Interviewer: The target is a DUF2384 domain-containing protein from Microvirga: MSAAPAASIQSHDAAIVAKAVSRAAERLGLPGKVLGATIGLSEPSISRLKKGSYVLAPDSKSFELAILFLRAYRSLDAIVGGDATVAGRWLNSFNTALNARPVDAIQRITGLYQIIEYLDSRRAPL

The starting nanobody, numbered sequentially like the target, is: QVQLQQSGGGLVQAGGSLRLSCAASGRTSSIQAEGWFRQAPGKEREFVGGIVRKLAAATYADSVRGRFTISRDDAKATVYLQMNSLKPEDTAVYYCATILRPRKVAIEENYDIWGQGTQVTVSS

Predicted starting complex, target first:
């Protein structure tokens, strides 16, 4: 488990996280509604996030969820070798180990943790 | 080393189905993904579909999406290509191939080991 870095993160780091979230969601083909449900933001806030005009406060729950989402994304990306098309297909396909489509599971905090655990257990360093 | 042995090709009528097999031997635990490619006479070899082993996540070329399915049998170290609703345009030599490090499955140059090829002929 990673440390809880929210207390140590500056506004510069928050901007980096916001940009990374937007880029990950775009690569995965996540609709704004889905991203919003994942990190706890309204669709208008997601739209502003993607334009770079939304301030993702480092001490917010949305910032914590964004960090968890990025952890899931980085594990998925590593497993698929940077192939966003394969990653997107996986997100949208029913997964019997999760008893859900991953894209649906990430919209709940318990499901997001399940996804992180699932992906971390399958990521083997070489 | 990894070696690949293909089987299951042949002649089939348009609209029919065929399943290709690709059995791996050797250090099969090193395989990260499997892909299928095909080459029709006088044409460049093209991507058909690929599957990432650890996620069982597959992607397909647009020309075969919805008609072809990739599956794996881990116990037999074998990957399959189920081809349904076959068209004369699907006539080609089909190749299976494997990637030994995480890389994109649609890029031919990422594949390290190739099967010998299997002829599929779809008559009208």

Designer: Every structure and binding outcome here is predicted by computation, and none is measured.

Interviewer: What does V52L do in the binder's CDR2?

Designer: Predicted affinity falls sharply. Val52 rests against the target's Val86, but with leucine there is no reliable pose. Leucine is longer and branches farther from the backbone, so its shape may be unsuitable even though it is also hydrophobic.

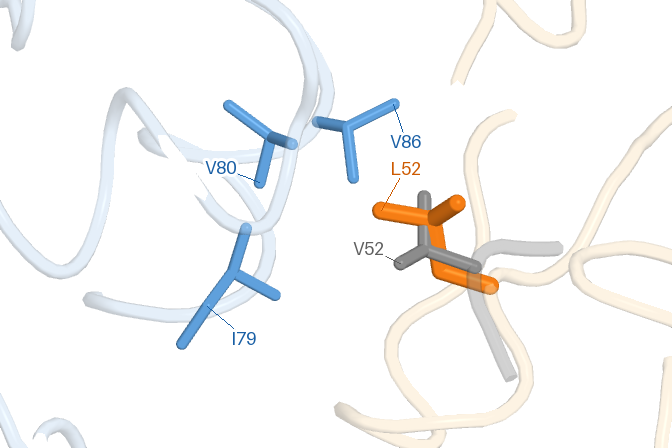
V52L near target Ile79, Val80 and Val86, with the old side chain gray, the new one orange and target residues blue. In every panel, a dashed line is a polar contact in that particular model; a bond that most other predictions lack is treated as absent in the text.

Interviewer: And K104L, in CDR3?

Designer: That mutant is a much poorer predicted binder. Lys104 lies against Gly82 and Asp83 in a target loop, and the leucine version finds no convincing placement. A positive, flexible side chain probably suits the acidic Asp83 better than a hydrophobic one does.

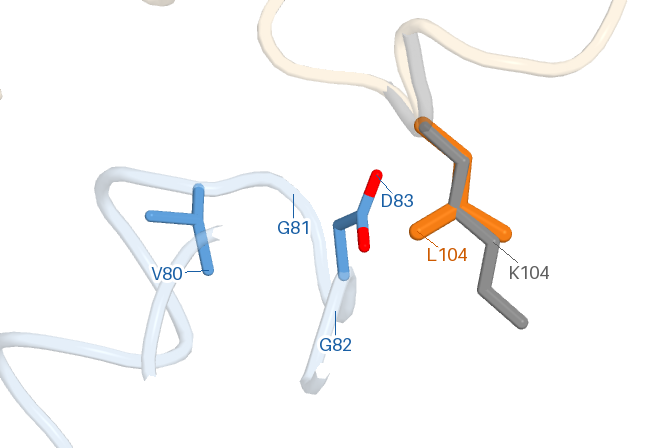
K104L overlaid on the baseline pose, beside target Val80, Gly81, Gly82 and Asp83.

Interviewer: What about V52T+P102E?

Designer: It is predicted to bind far more weakly, with no dependable pose. Threonine puts a hydroxyl where valine meets target Val86. In CDR3, glutamate adds charge where Pro102 grazes target Ala78, Ile79 and Gly81. Either swap could be too polar for this surface.

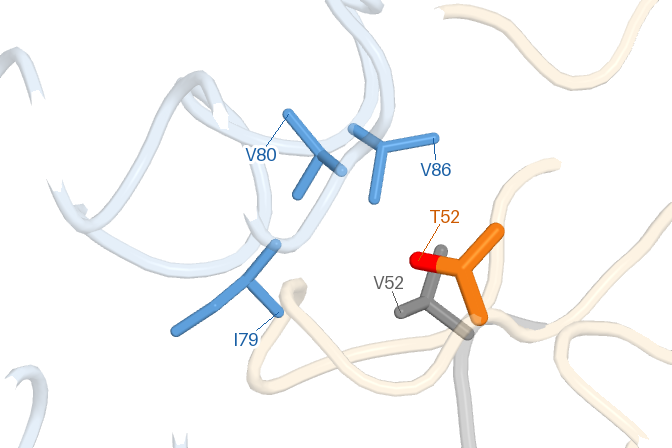
V52T overlaid on the baseline pose, near target Ile79, Val80 and Val86.

Interviewer: How does V52F+T59E fare?

Designer: Modelled affinity drops steeply. Val52 and Thr59, both in CDR2, contact target Val86 in the baseline, while the mutant cannot be placed with confidence. The ring may crowd the site, or the charge may sit badly beside valine, but the effects cannot be separated.

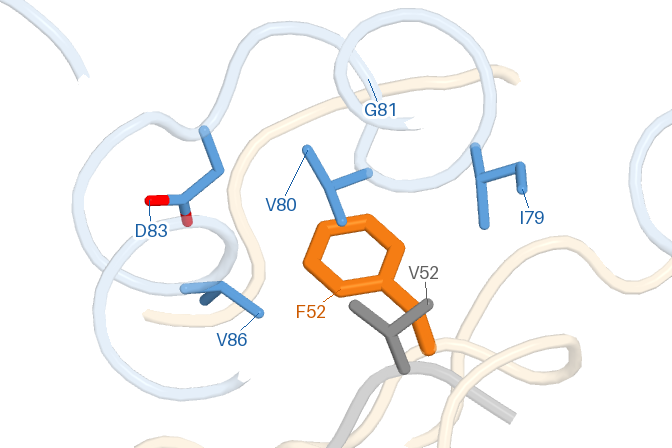
V52F with target Ile79, Val80, Gly81, Asp83 and Val86.

Interviewer: What happens with R103N in CDR3?

Designer: It makes a far poorer predicted binder, without a settled pose. Arg103 only brushes target Val80 and Gly81, so its contacts do not explain why a shorter, neutral side chain costs so much.

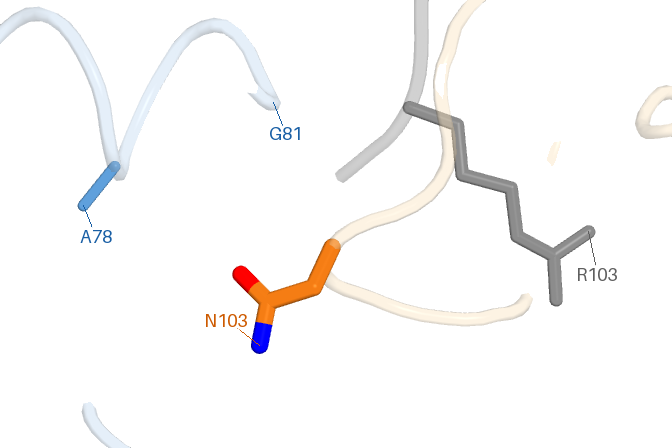
R103N overlaid on the baseline pose, near target Ala78 and Gly81.

Interviewer: And E34D, in CDR1?

Designer: Predicted affinity rises, and this mutant becomes the baseline. The swap keeps the negative charge and shortens the side chain by a carbon. Neither residue makes lasting contact with the target, so any benefit is presumably indirect, perhaps through how the binder's loops sit.

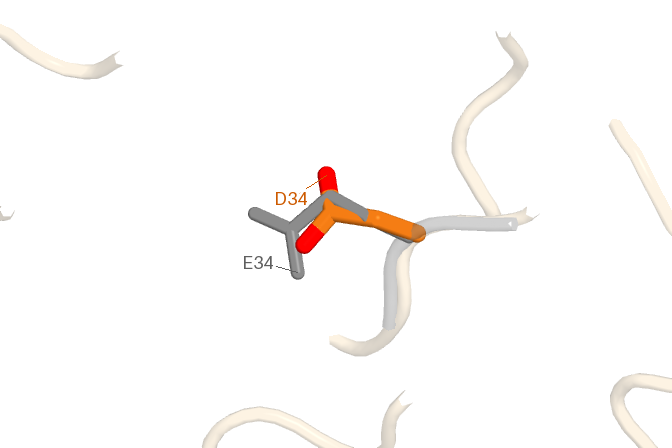
E34D, with no target residue close enough to be drawn.

Interviewer: What does L55F+A57P do to CDR2?

Designer: The mutant is expected to bind much more weakly. In the baseline, Leu55 nestles against target Ile79 and Trp90, and Ala57 also meets that tryptophan. After the swaps no clear pose emerges. Phenylalanine may be too bulky, or proline may distort the backbone.

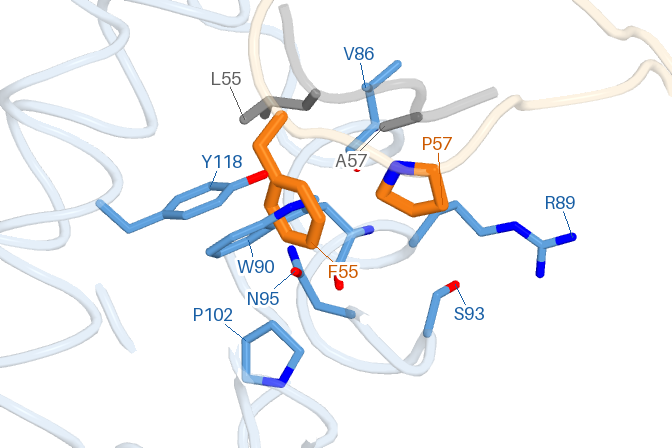
L55F+A57P overlaid on the baseline pose, with target residues including Val86, Arg89, Trp90 and Tyr118.

Interviewer: How about A57Y?

Designer: It is a better predicted binder, so Tyr57 joins Asp34 in the baseline. Alanine reaches only target Trp90, whereas tyrosine lies along Val86, Arg89 and Trp90 on a target helix and hydrogen-bonds to Ser93 just beyond. The ring likely covers surface that alanine leaves bare.

Nearby, binder Leu55 gains contact with target Leu76, and binder Thr59 hydrogen-bonds to target Arg89. Binder Val52 and Thr59 ease away from target Val86, as does binder Lys104 from target Gly82.

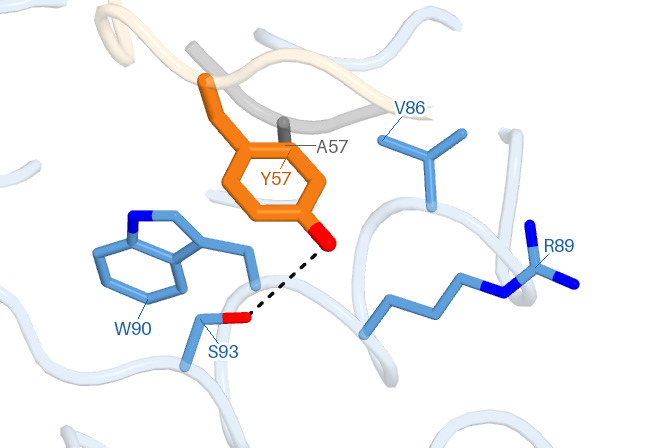
A57Y with target Val86, Arg89, Trp90 and Ser93.

Interviewer: What comes of T59Y?

Designer: Predicted affinity is about level, so Thr59 stays. Tyrosine gives up the hydrogen bond to target Arg89 and instead leans on the target's Thr85, Val86 and Arg89. The added packing may roughly offset the lost bond.

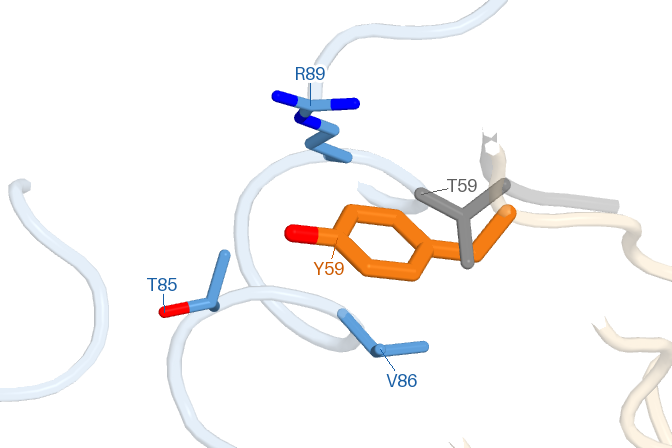
T59Y with target Thr85, Val86 and Arg89.

Interviewer: And V52I+P102F?

Designer: This mutant is predicted to bind more tightly, and both swaps enter the baseline. Phe102 sits against Ala78 and Ile79 on a target helix, which proline only skims. Ile52 keeps valine's light touch on target Ile79 and Val86 and extends it to Val80. Binder Lys54 also gains packing against target Ile79 and Leu119, while binder Thr59 loses its bond to target Arg89.

The ring plausibly suits this nonpolar patch, and isoleucine, unlike leucine, retains valine's branching near the backbone. Neither swap can take the credit alone.

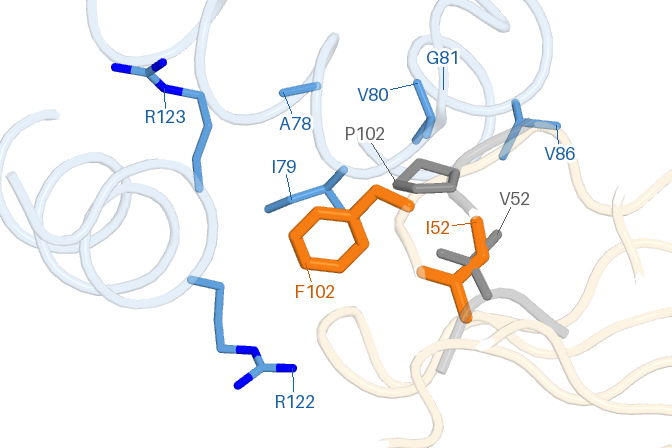
V52I+P102F with target residues including Ala78, Ile79, Val80 and Val86.

Interviewer: What does K54F do in CDR2?

Designer: Computed affinity falls a long way. Lys54 lies across target Ile79 and Leu119 and makes a backbone hydrogen bond with target Tyr118. Phenylalanine keeps Ile79 but trades the others for the target's Arg122 and Arg123. A slender, flexible chain may fit where a rigid ring cannot.

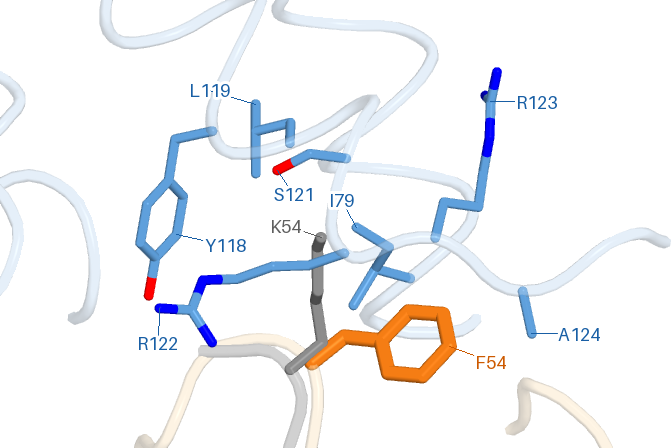
K54F with target residues including Ile79, Tyr118, Leu119, Arg122 and Arg123.

Interviewer: How does Y57W+R103H compare?

Designer: It is a much poorer predicted binder. Trp57 retains target Trp90 and Ser93 but loses tyrosine's contacts with Val86 and Arg89. His103 has no steady contact, where arginine grazes target Val80 and Gly81. The pose shifts, and binder Lys54 leaves target Leu119. The larger ring may be responsible, but R103N shows that replacing Arg103 alone can be costly.

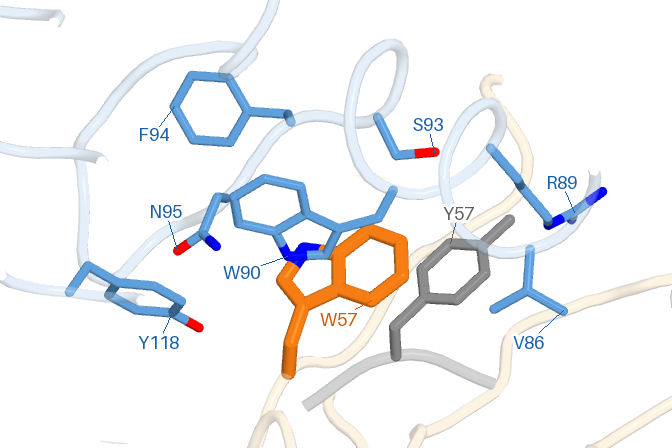
Y57W with target residues including Val86, Arg89, Trp90 and Ser93.

Interviewer: What about L55V+Y57G?

Designer: Predicted binding is far weaker, and no trustworthy pose remains. Valine shortens the side chain that reaches target Leu76, Ile79 and Trp90. Glycine removes the ring covering target Val86, Arg89, Trp90 and Ser93. Together they probably strip away too much packing.

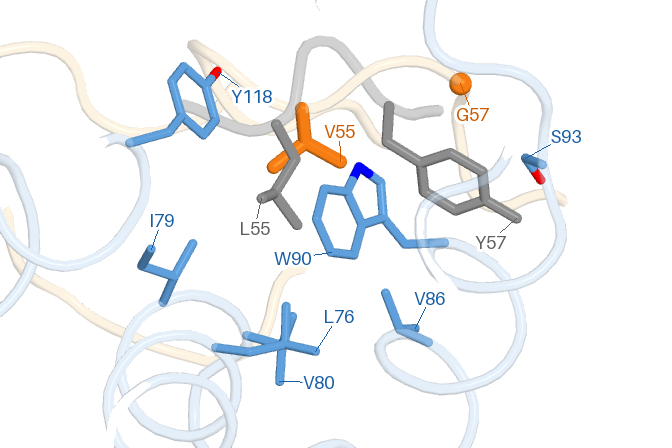
L55V+Y57G overlaid on the baseline pose, with target residues including Leu76, Ile79, Val86 and Trp90.

Interviewer: And K54Y?

Designer: Predicted affinity falls heavily. Like phenylalanine, tyrosine meets target Ile79, Arg122 and Arg123 and lacks lysine's links to Leu119 and Tyr118. Binder Tyr57 also loses target Ser93. The similar results suggest that the ring itself is the difficulty, with or without a hydroxyl.

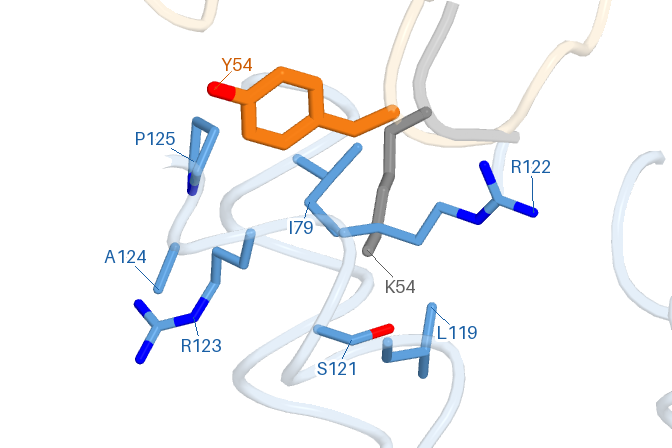
K54Y with target residues including Ile79, Leu119, Arg122 and Arg123.

Interviewer: What happens with T59N?

Designer: It is predicted to bind about as tightly as the baseline, which keeps threonine. Thr59 now only brushes target Val86 and Arg89, whereas asparagine rests on the valine and hydrogen-bonds to the arginine. As with T59Y, different contacts here seem to make little net difference.

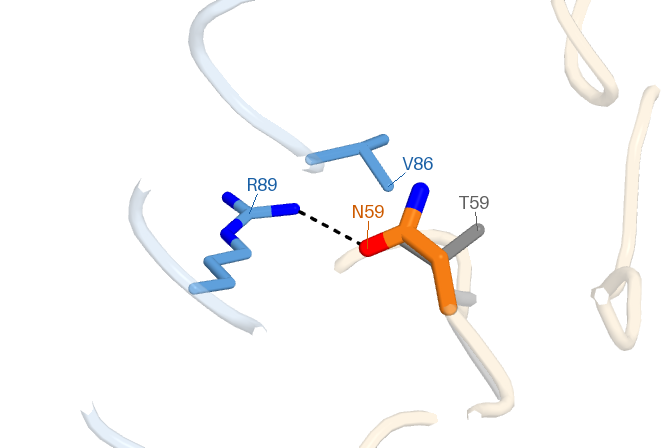
T59N with target Val86 and Arg89.

Interviewer: How does K104F fare?

Designer: It gives a far poorer predicted binder. Lys104 sits against target Asp83, and with phenylalanine the binder's placement becomes uncertain. This echoes K104L and supports the inference that this acidic spot prefers a positive partner to a hydrophobic one.

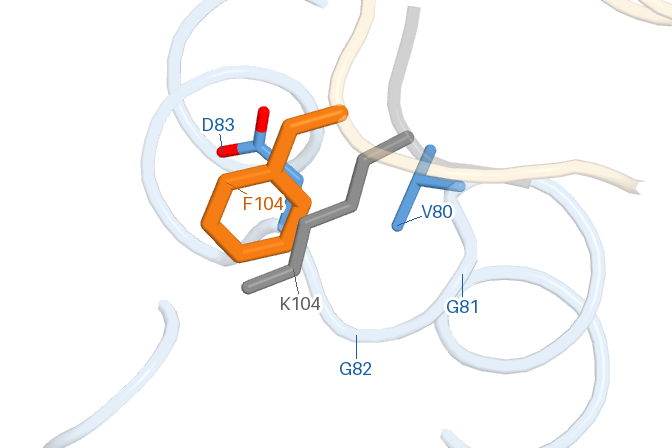
K104F with target Val80, Gly81, Gly82 and Asp83.

Interviewer: Which design comes out best overall?

Designer: The one carrying E34D+V52I+A57Y+P102F, a far better predicted binder than the start, with a confidently modelled interface. Its sequence is: QVQLQQSGGGLVQAGGSLRLSCAASGRTSSIQADGWFRQAPGKEREFVGGIIRKLAYATYADSVRGRFTISRDDAKATVYLQMNSLKPEDTAVYYCATILRFRKVAIEENYDIWGQGTQVTVSS

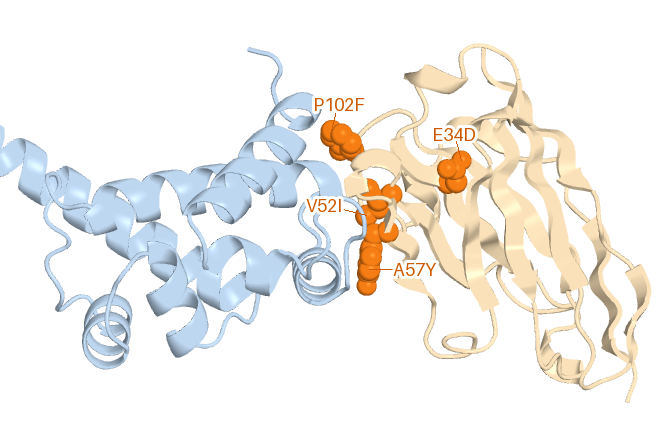
The whole final complex, with the target pale blue, the binder pale orange and the side chains that differ from the start as orange spheres.

Interviewer: So what does this target want from a binder?

Designer: The predictions favor well-fitted packing on its helices, mostly from CDR2. That means leucine at binder position 55 against target Leu76, Ile79 and Trp90, tyrosine at 57 across target Val86, Arg89, Trp90 and Ser93, and a flexible lysine at 54 along target Ile79 and Leu119. In CDR3, they favor Lys104 beside target Asp83, and Phe102 on target Ala78 and Ile79, at least when paired with binder Ile52.

They also favor the binder's Asp34 and Arg103, for reasons the contacts leave open, while position 59 accepts threonine, tyrosine or asparagine. The swaps to avoid, by these predictions, are aromatic rings at 54, hydrophobic residues at 104, leucine at 52, and shrinking 55 and 57 together.